# Editing a nanobody against a CMP/dCMP-type deaminase domain

How can a binder cover exposed hydrophobic side chains while satisfying the polar groups among them? That is the problem at this site on a CMP/dCMP-type deaminase domain-containing protein from unclassified Caudoviricetes. A loop and strand, flanked by helices, place leucine, isoleucine and valine beside acidic side chains and accessible backbone.

Target sequence: MTPTQLCRYAATGSRDPSTKVGAVVTNADGLIVGGGFNDFPPGIPDHWWEDRELKYRGVVHAEANAILEAGRFHCLGGTIYVSAHPCRDCAKLIVASGLKKVVCPSGPWRDDPAIIATVNDAAELLQLCGIEMEEIGE

Starting nanobody: QVQLQESGGGLVQAGGSLRLSCAASAALSSFSAVGWYRQAPGKERAAAAAAFGGGGTIAADSVKGRFTISRDNAKNTVYLQMNSLKPEDTAVYYCAAADRYDPNKTYWGQGTQVTVSS

Backbone model:
Amino acid sequence: MTPTQLCRYAATGSRDPSTKVGAVVTNADGLIVGGGFNDFPPGIPDHWWEDRELKYRGVVHAEANAILEAGRFHCLGGTIYVSAHPCRDCAKLIVASGLKKVVCPSGPWRDDPAIIATVNDAAELLQLCGIEMEEIGE
Amino acid sequence: QVQLQESGGGLVQAGGSLRLSCAASAALSSFSAVGWYRQAPGKERAAAAAAFGGGGTIAADSVKGRFTISRDNAKNTVYLQMNSLKPEDTAVYYCAAADRYDPNKTYWGQGTQVTVSS
Repeated sequence: MTPTQLCRYAATGSRDPSTKVGAVVTNADGLIVGGGFNDFPPGIPDHWWEDRELKYRGVVHAEANAILEAGRFHCLGGTIYVSAHPCRDCAKLIVASGLKKVVCPSGPWRDDPAIIATVNDAAELLQLCGIEMEEIGE
Repeated sequence: QVQLQESGGGLVQAGGSLRLSCAASAALSSFSAVGWYRQAPGKERAAAAAAFGGGGTIAADSVKGRFTISRDNAKNTVYLQMNSLKPEDTAVYYCAAADRYDPNKTYWGQGTQVTVSS
């Protein structure tokens, strides 16, 4: 199973009823050092999944959970594989973590002006900061 | 120098089970990640499962429950339980670990052959 297939598989662990995203971080040698999916941190009540505003307040994105699992030190020079295009906030974390490459599907996951905007912002930030981006699904 | 030694490979019929062991010469807490990787003849090395220092795991086919990674900290050993084996699972299985504190230190075992006959 490739890291791209593995991050898609990790997404199946998400309890999000609408959007399931998975992420995997590899170090410079290709070892998997982190992984995750969009989920609540410990202590958030399960009923928050049933209310969209509460869900969005509590959910941590797959990229963030994977970066946290790897730790900043093991992200240096590594690659993150995501089953969806990163948003602008996750692009900031990717840059700050020292990752050098992102592998993800192209474009927004929905034809929605807010999603298009955050995807465009993320792509611009990653390019500005010299992060290699490989889009899959062409 | 940290050493990883795999055991538990062998020949098994399709539908059978094997348990691979990876004994480390250091405490498992000295690694940020320990994982199992497999390489079939003529194919690229692929991840099978990984366990992280924070307690999380990721495994191929975990939705179907065929492969499960676990650890025994007292024995400095990581396990890969492989159930419902298929001929496609035939490969050399390697244990590999990332050092907790040095991102450039990666440790690899010698590999153990798993052969699944039809």

All structures and binding effects described here are computed, not measured. Numbering runs sequentially along each chain, without an antibody scheme, and residues belong to the binder unless marked as the target's. Each round edits the reference, the best design so far, and is judged against it.

## Round 1: A98K

What happens when this CDR3 alanine becomes lysine?

Prediction: The calculation strongly disfavors A98K, so the starting design remains the reference. A98 only grazes target N27, L31, V33 and H74, and the variant cannot be placed reliably. A long, charged side chain probably fits this partly hydrophobic space poorly.

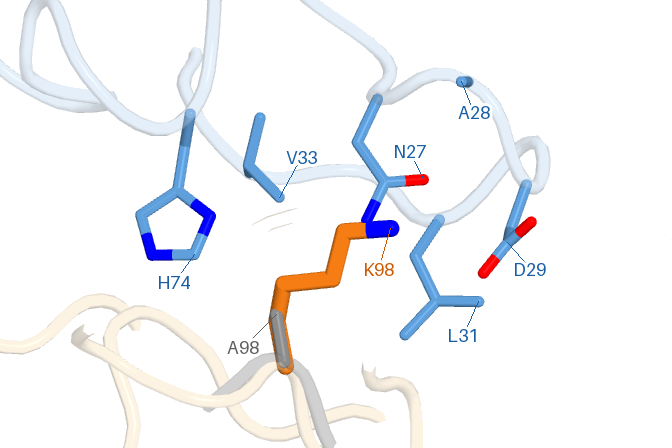
A98K laid onto the earlier pose near target N27, L31, V33 and H74, with the old side chain gray, the new orange and target residues blue. These views use one predicted model apiece and draw its polar contacts as dashes; the text counts only contacts that most of the models share.

## Round 2: F52H

Can histidine stand in for phenylalanine in CDR2?

Prediction: F52H is heavily disfavored and is dropped. F52 lies across target I32, V33, G34, G35 and E69, whereas histidine yields no dependable pose. Glycines leave the target strand open to a broad nonpolar side chain, and a smaller, polar ring may cover it less well.

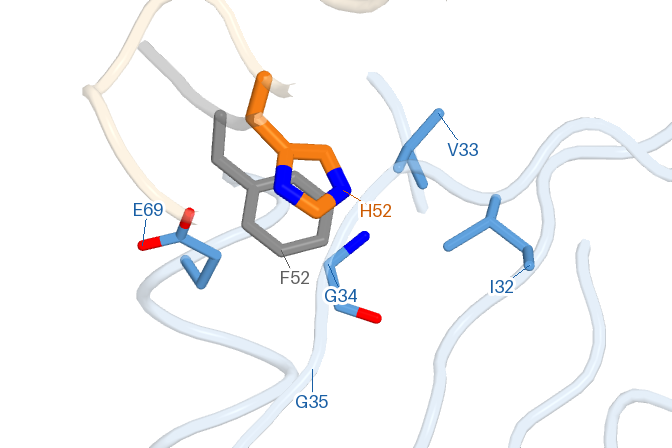
F52H beside target I32, V33, G34, G35 and E69.

## Round 3: S32N, A33L and A59V

How do larger side chains fare in CDR1 and CDR2?

Prediction: The trio is strongly disfavored and is discarded. In the reference, S32 hydrogen-bonds to target H74, A33 rests on target V33, and A59 skims target L6 and Y9. The variant's placement is uncertain, and no single edit can be blamed.

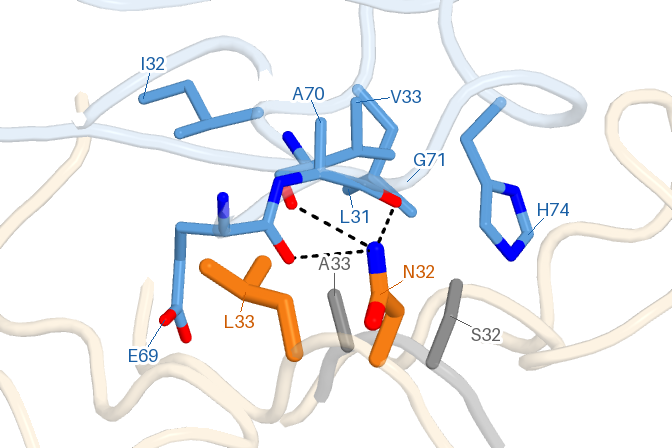
S32N and A33L near target V33, E69, A70 and H74.

## Round 4: T106N

What does exchanging a hydroxyl for an amide do in CDR3?

Prediction: T106N is favored by the calculation and enters the reference. Like threonine, N106 hydrogen-bonds to target D29 and lies against target L31, but it also bonds to target N27. The amide's longer reach plausibly explains the gain. In the framework, D61 gains a hydrogen bond to target Y9 as V63 loses contact with that residue.

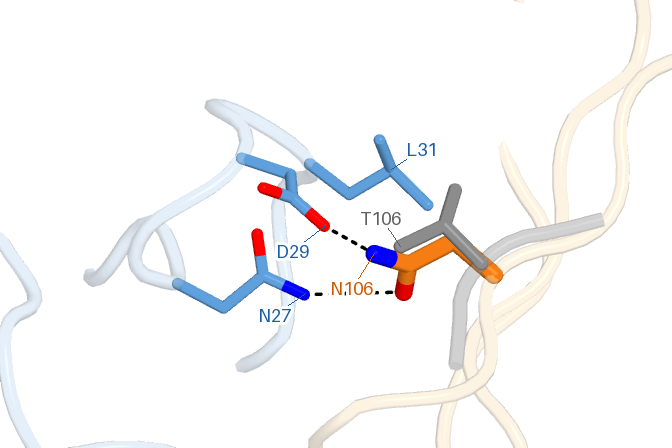
T106N with target N27, D29 and L31.

## Round 5: G55P

What follows when proline replaces this CDR2 glycine?

Prediction: The calculation disfavors G55P, and glycine stays. Neither residue touches the target consistently, so contacts do not explain the result. Proline may restrict the loop's shape.

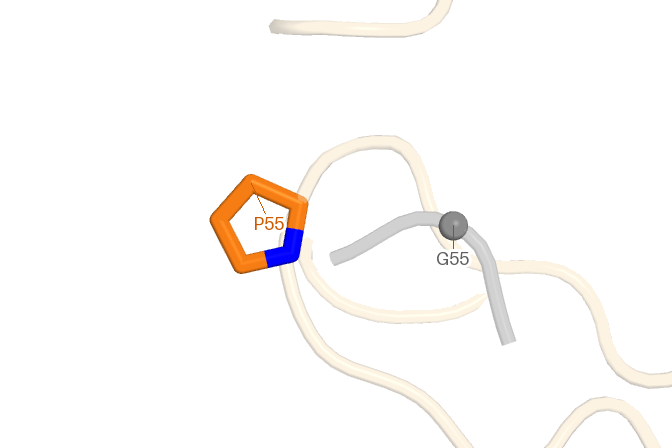
G55P, with the old binder laid onto the new pose and no target residue close enough to draw.

## Round 6: F52D

How does aspartate compare with phenylalanine in CDR2?

Prediction: F52D is disfavored by a wide margin, leaving the reference unchanged. Phenylalanine covers target I32 through G35, while the variant finds no convincing pose. A carboxylate is probably costly to bury here, especially beside acidic target E69.

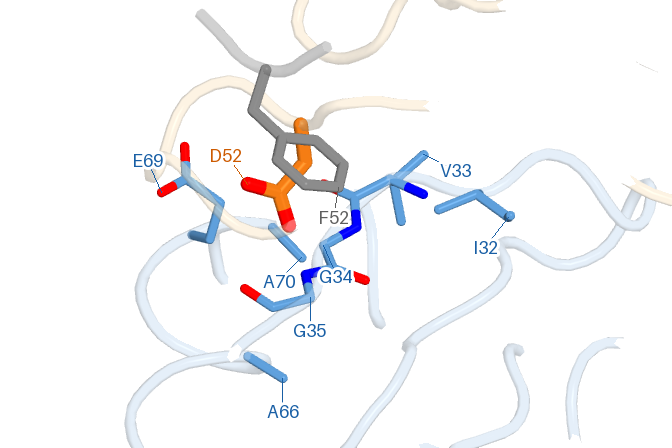
F52D laid onto the earlier pose near target I32 through G35 and E69.

## Round 7: G53I, A98V and R100Y

What comes of making CDR2 and CDR3 more hydrophobic?

Prediction: The calculation favors the combination, and all three edits carry forward. V98 settles against target L31 and V33, which alanine only brushed. Y100 keeps arginine's backbone hydrogen bond to target H74, and I53 has no steady contact where glycine grazed target E69. Valine's fuller packing is a plausible contributor, but its effect is not isolated.

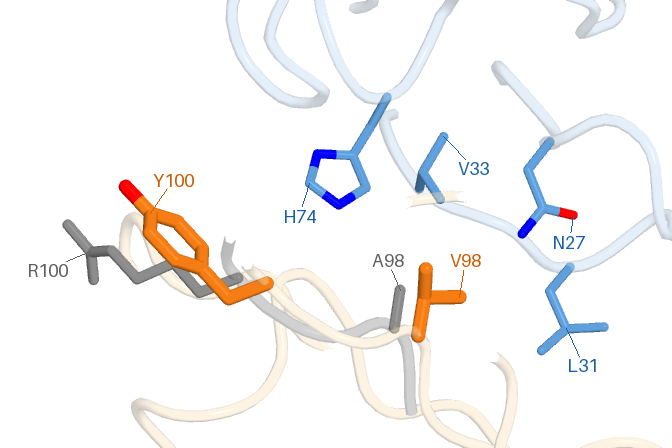
A98V and R100Y with target N27, L31, V33 and H74.

## Round 8: G56H

Does histidine suit this glycine position in CDR2?

Prediction: G56H is disfavored and is set aside. Both residues make only glancing contact with target E69, so the contacts offer no explanation. The loop may need glycine's flexibility.

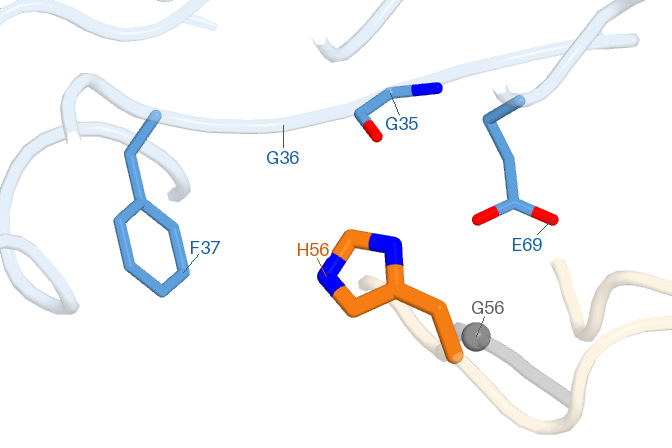
G56H near target G35, G36, F37 and E69.

## Round 9: S32Q

What does a longer polar side chain do in CDR1?

Prediction: Favored by the calculation, S32Q joins the reference. Serine's hydrogen bond to target H74 gives way to bonds with the backbone of target V33, E69 and A70, and Q32 nestles against target V33, A70 and H74. Glutamine seems long enough to bridge strand and helix. The P103 backbone also gains a hydrogen bond to target N27.

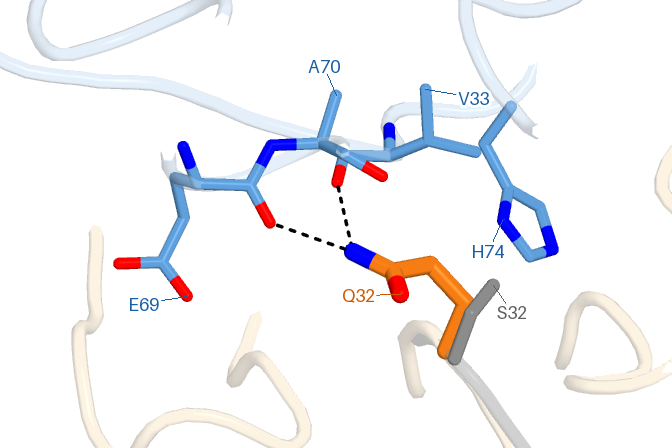
S32Q among target V33, E69, A70 and H74.

## Round 10: N106L

Can leucine replace the similarly sized asparagine in CDR3?

Prediction: The calculation strongly disfavors N106L, so asparagine remains. N106 hydrogen-bonds to target N27 and D29, which a leucine side chain cannot do, and the variant has no reliable pose. Together with the threonine result, this suggests that polar partners matter here.

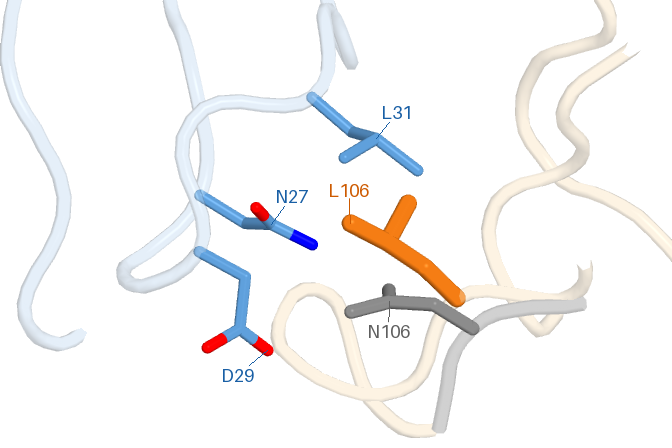
N106L laid onto the earlier pose beside target N27, D29 and L31.

## Round 11: G55L

How does leucine fare in place of this CDR2 glycine?

Prediction: G55L is roughly neutral and is not adopted. Glycine just reaches target E69, whereas L55 covers target I32, V33, G34 and E69 in a shifted pose. Other contacts appear, including a G56 backbone hydrogen bond to target E69, but A47 and A50 leave target I32, and Q32 stops packing against target A70. Gains and losses apparently cancel.

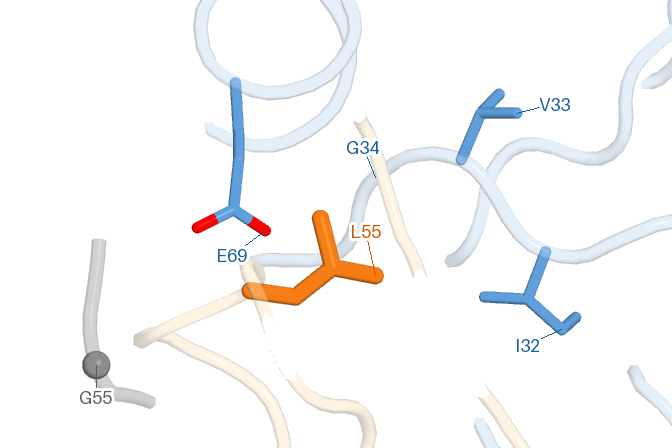
G55L near target I32, V33, G34 and E69, with the old binder laid onto the new pose.

## Round 12: Y100F

What happens without this CDR3 tyrosine's hydroxyl?

Prediction: The calculation is about indifferent to Y100F, and tyrosine stays. Either residue bonds to target H74 through its backbone, which may be why the hydroxyl is dispensable. I58 loses contact with target V24 and I32, and P103 loses its bond to target N27, at no evident cost.

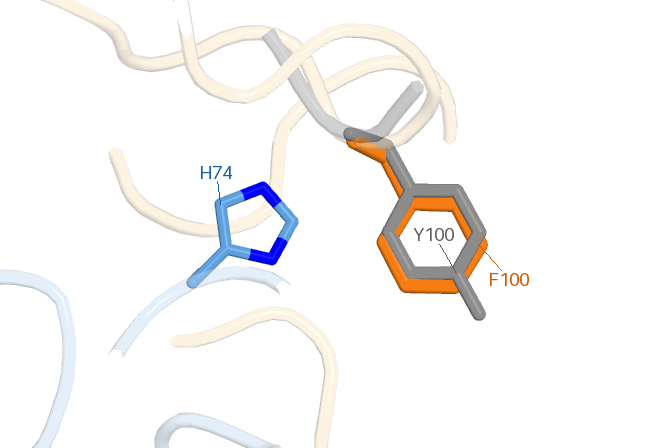
Y100F beside target H74.

## Round 13: A33V, F52V and D99Q

What is the effect of one edit in each CDR?

Prediction: This set is heavily disfavored, and none of it is kept. In the reference, A33 brushes target I32 and V33, F52 covers the target strand, and the D99 backbone bonds to target H74. No trustworthy pose emerges for the variant. Valine may be too short to replace F52, though the edits cannot be separated.

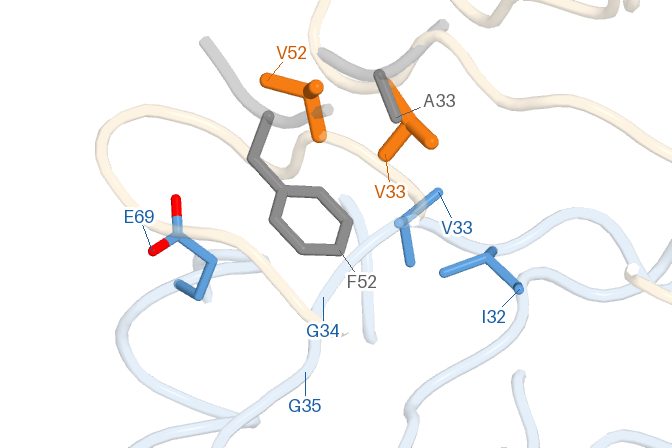
F52V and A33V laid onto the earlier pose near target I32 through G35 and E69.

## Round 14: A33I

How does enlarging this CDR1 alanine work out on its own?

Prediction: A33I is strongly disfavored by the calculation, so alanine stays. I33 presses against target I32, which alanine hardly reaches, but A47 and F52 lose that same partner, and I58 loses target V24. The extra bulk seems to displace existing packing.

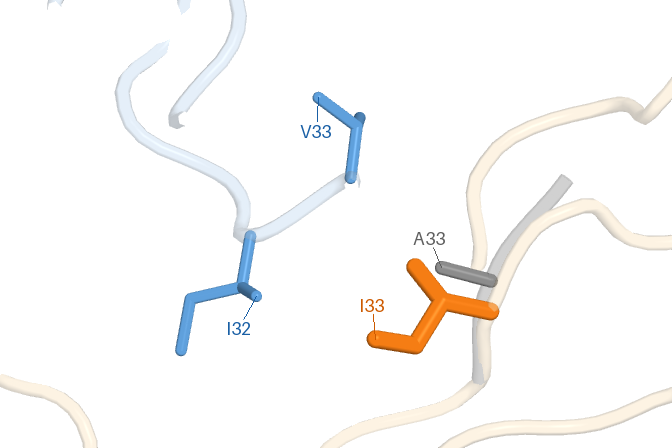
A33I against target I32 and V33.

## Round 15: G54P

What does proline do at this other CDR2 glycine?

Prediction: G54P is disfavored, and the reference stands. Glycine lightly touches target E69, while proline has no lasting contact. I58 parts from target V24 and I32, and P103 loses its bond to target N27. The neutral Y100F shares those losses, so backbone restriction may be the better explanation.

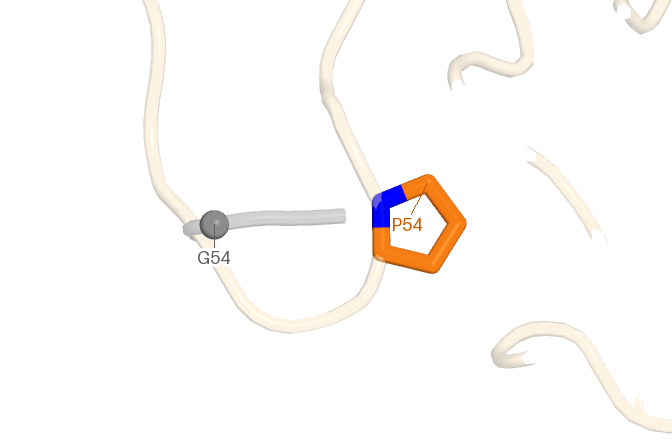
G54P, with the old binder laid onto the new pose and no target residue near enough to show.

## Round 16: F52M

Can flexible methionine substitute for the CDR2 phenylalanine?

Prediction: F52M is neither clearly favored nor disfavored, so F52 is retained. Methionine keeps target V33, G34 and E69 but gives up target I32 and G35. G56 gains a backbone bond to target E69, while I58 loses target I32 and P103 its bond to target N27. Nonpolar bulk appears to matter more than aromaticity.

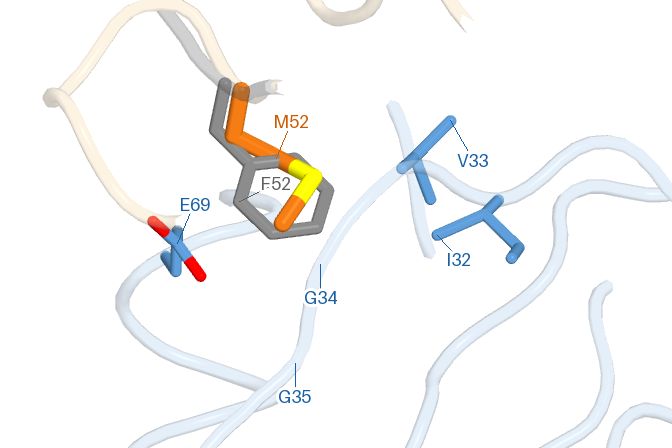
F52M with target I32, V33, G34, G35 and E69.

## Round 17: Q32L, A33Y and G54Y

How do a leucine and two tyrosines fare across CDR1 and CDR2?

Prediction: The calculation strongly disfavors the group, which is dropped. Q32 bonds to the target backbone, while A33 and G54 make only light contact. The variant cannot be positioned with confidence. Lost hydrogen bonds and crowding could both contribute.

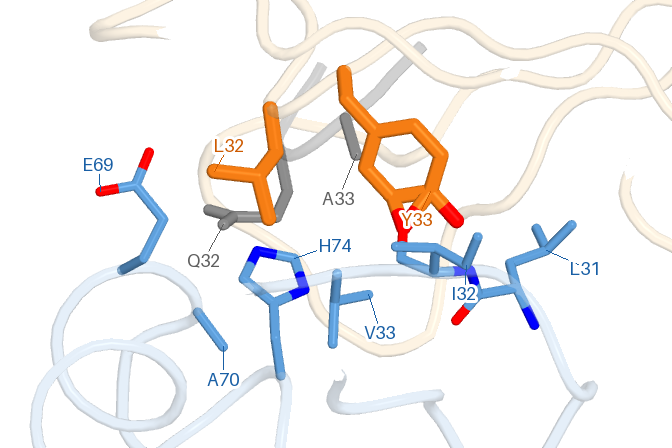
Q32L and A33Y near target I32, V33, E69, A70 and H74.

## Round 18: I58Q

What happens when this CDR2 isoleucine becomes glutamine?

Prediction: I58Q is disfavored by a large margin, and isoleucine remains. I58 contacts target L6, V24, I32 and G35, of which glutamine keeps only the last. P103 also loses its bond to target N27. A polar amide is probably a poor match for this hydrophobic cluster.

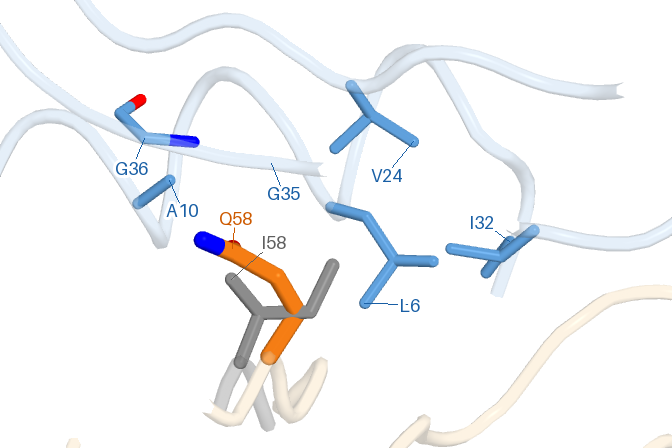
I58Q among target L6, V24, I32 and G35.

## The resulting design

The best design combines S32Q, G53I, A98V, R100Y and T106N. The calculation strongly favors it over the start and models its interface with confidence.

Final sequence: QVQLQESGGGLVQAGGSLRLSCAASAALSSFQAVGWYRQAPGKERAAAAAAFIGGGTIAADSVKGRFTISRDNAKNTVYLQMNSLKPEDTAVYYCAAVDYYDPNKNYWGQGTQVTVSS

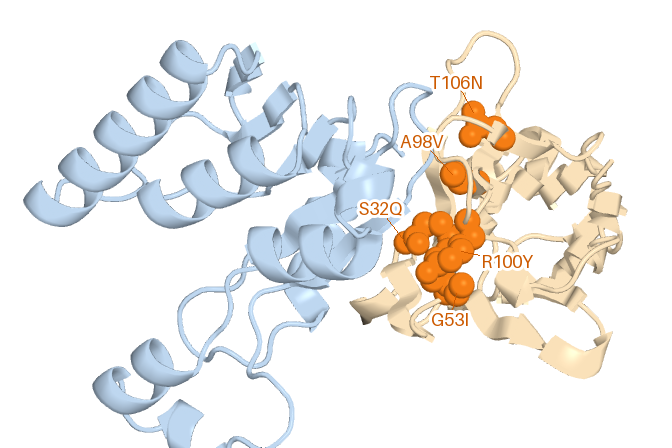
The whole final complex, with the target pale blue, the binder pale orange and side chains that differ from the start as orange spheres.

## What this target wants from a binder

The predictions favor nonpolar cover over target L31 through G35. Position 52 suits phenylalanine or methionine, and I58 fits the cluster around target L6, V24 and I32. V98, adopted within a combined edit, surrounds target L31 together with the unedited Y37, A96 and W108.

Around this core, the predictions favor amides: Q32 to reach the target backbone and N106 to pair with target N27 and D29. Positions 99 and 100 hold target H74 through their backbones, and tyrosine and phenylalanine serve about equally at 100.

The calculations argue against lysine at 98, polar replacements at 52 or 58, leucine at 106 and extra bulk at 33. In CDR2, they prefer glycine to proline at 54 and 55 and to histidine at 56. A new contact need not improve predicted binding when it displaces existing ones.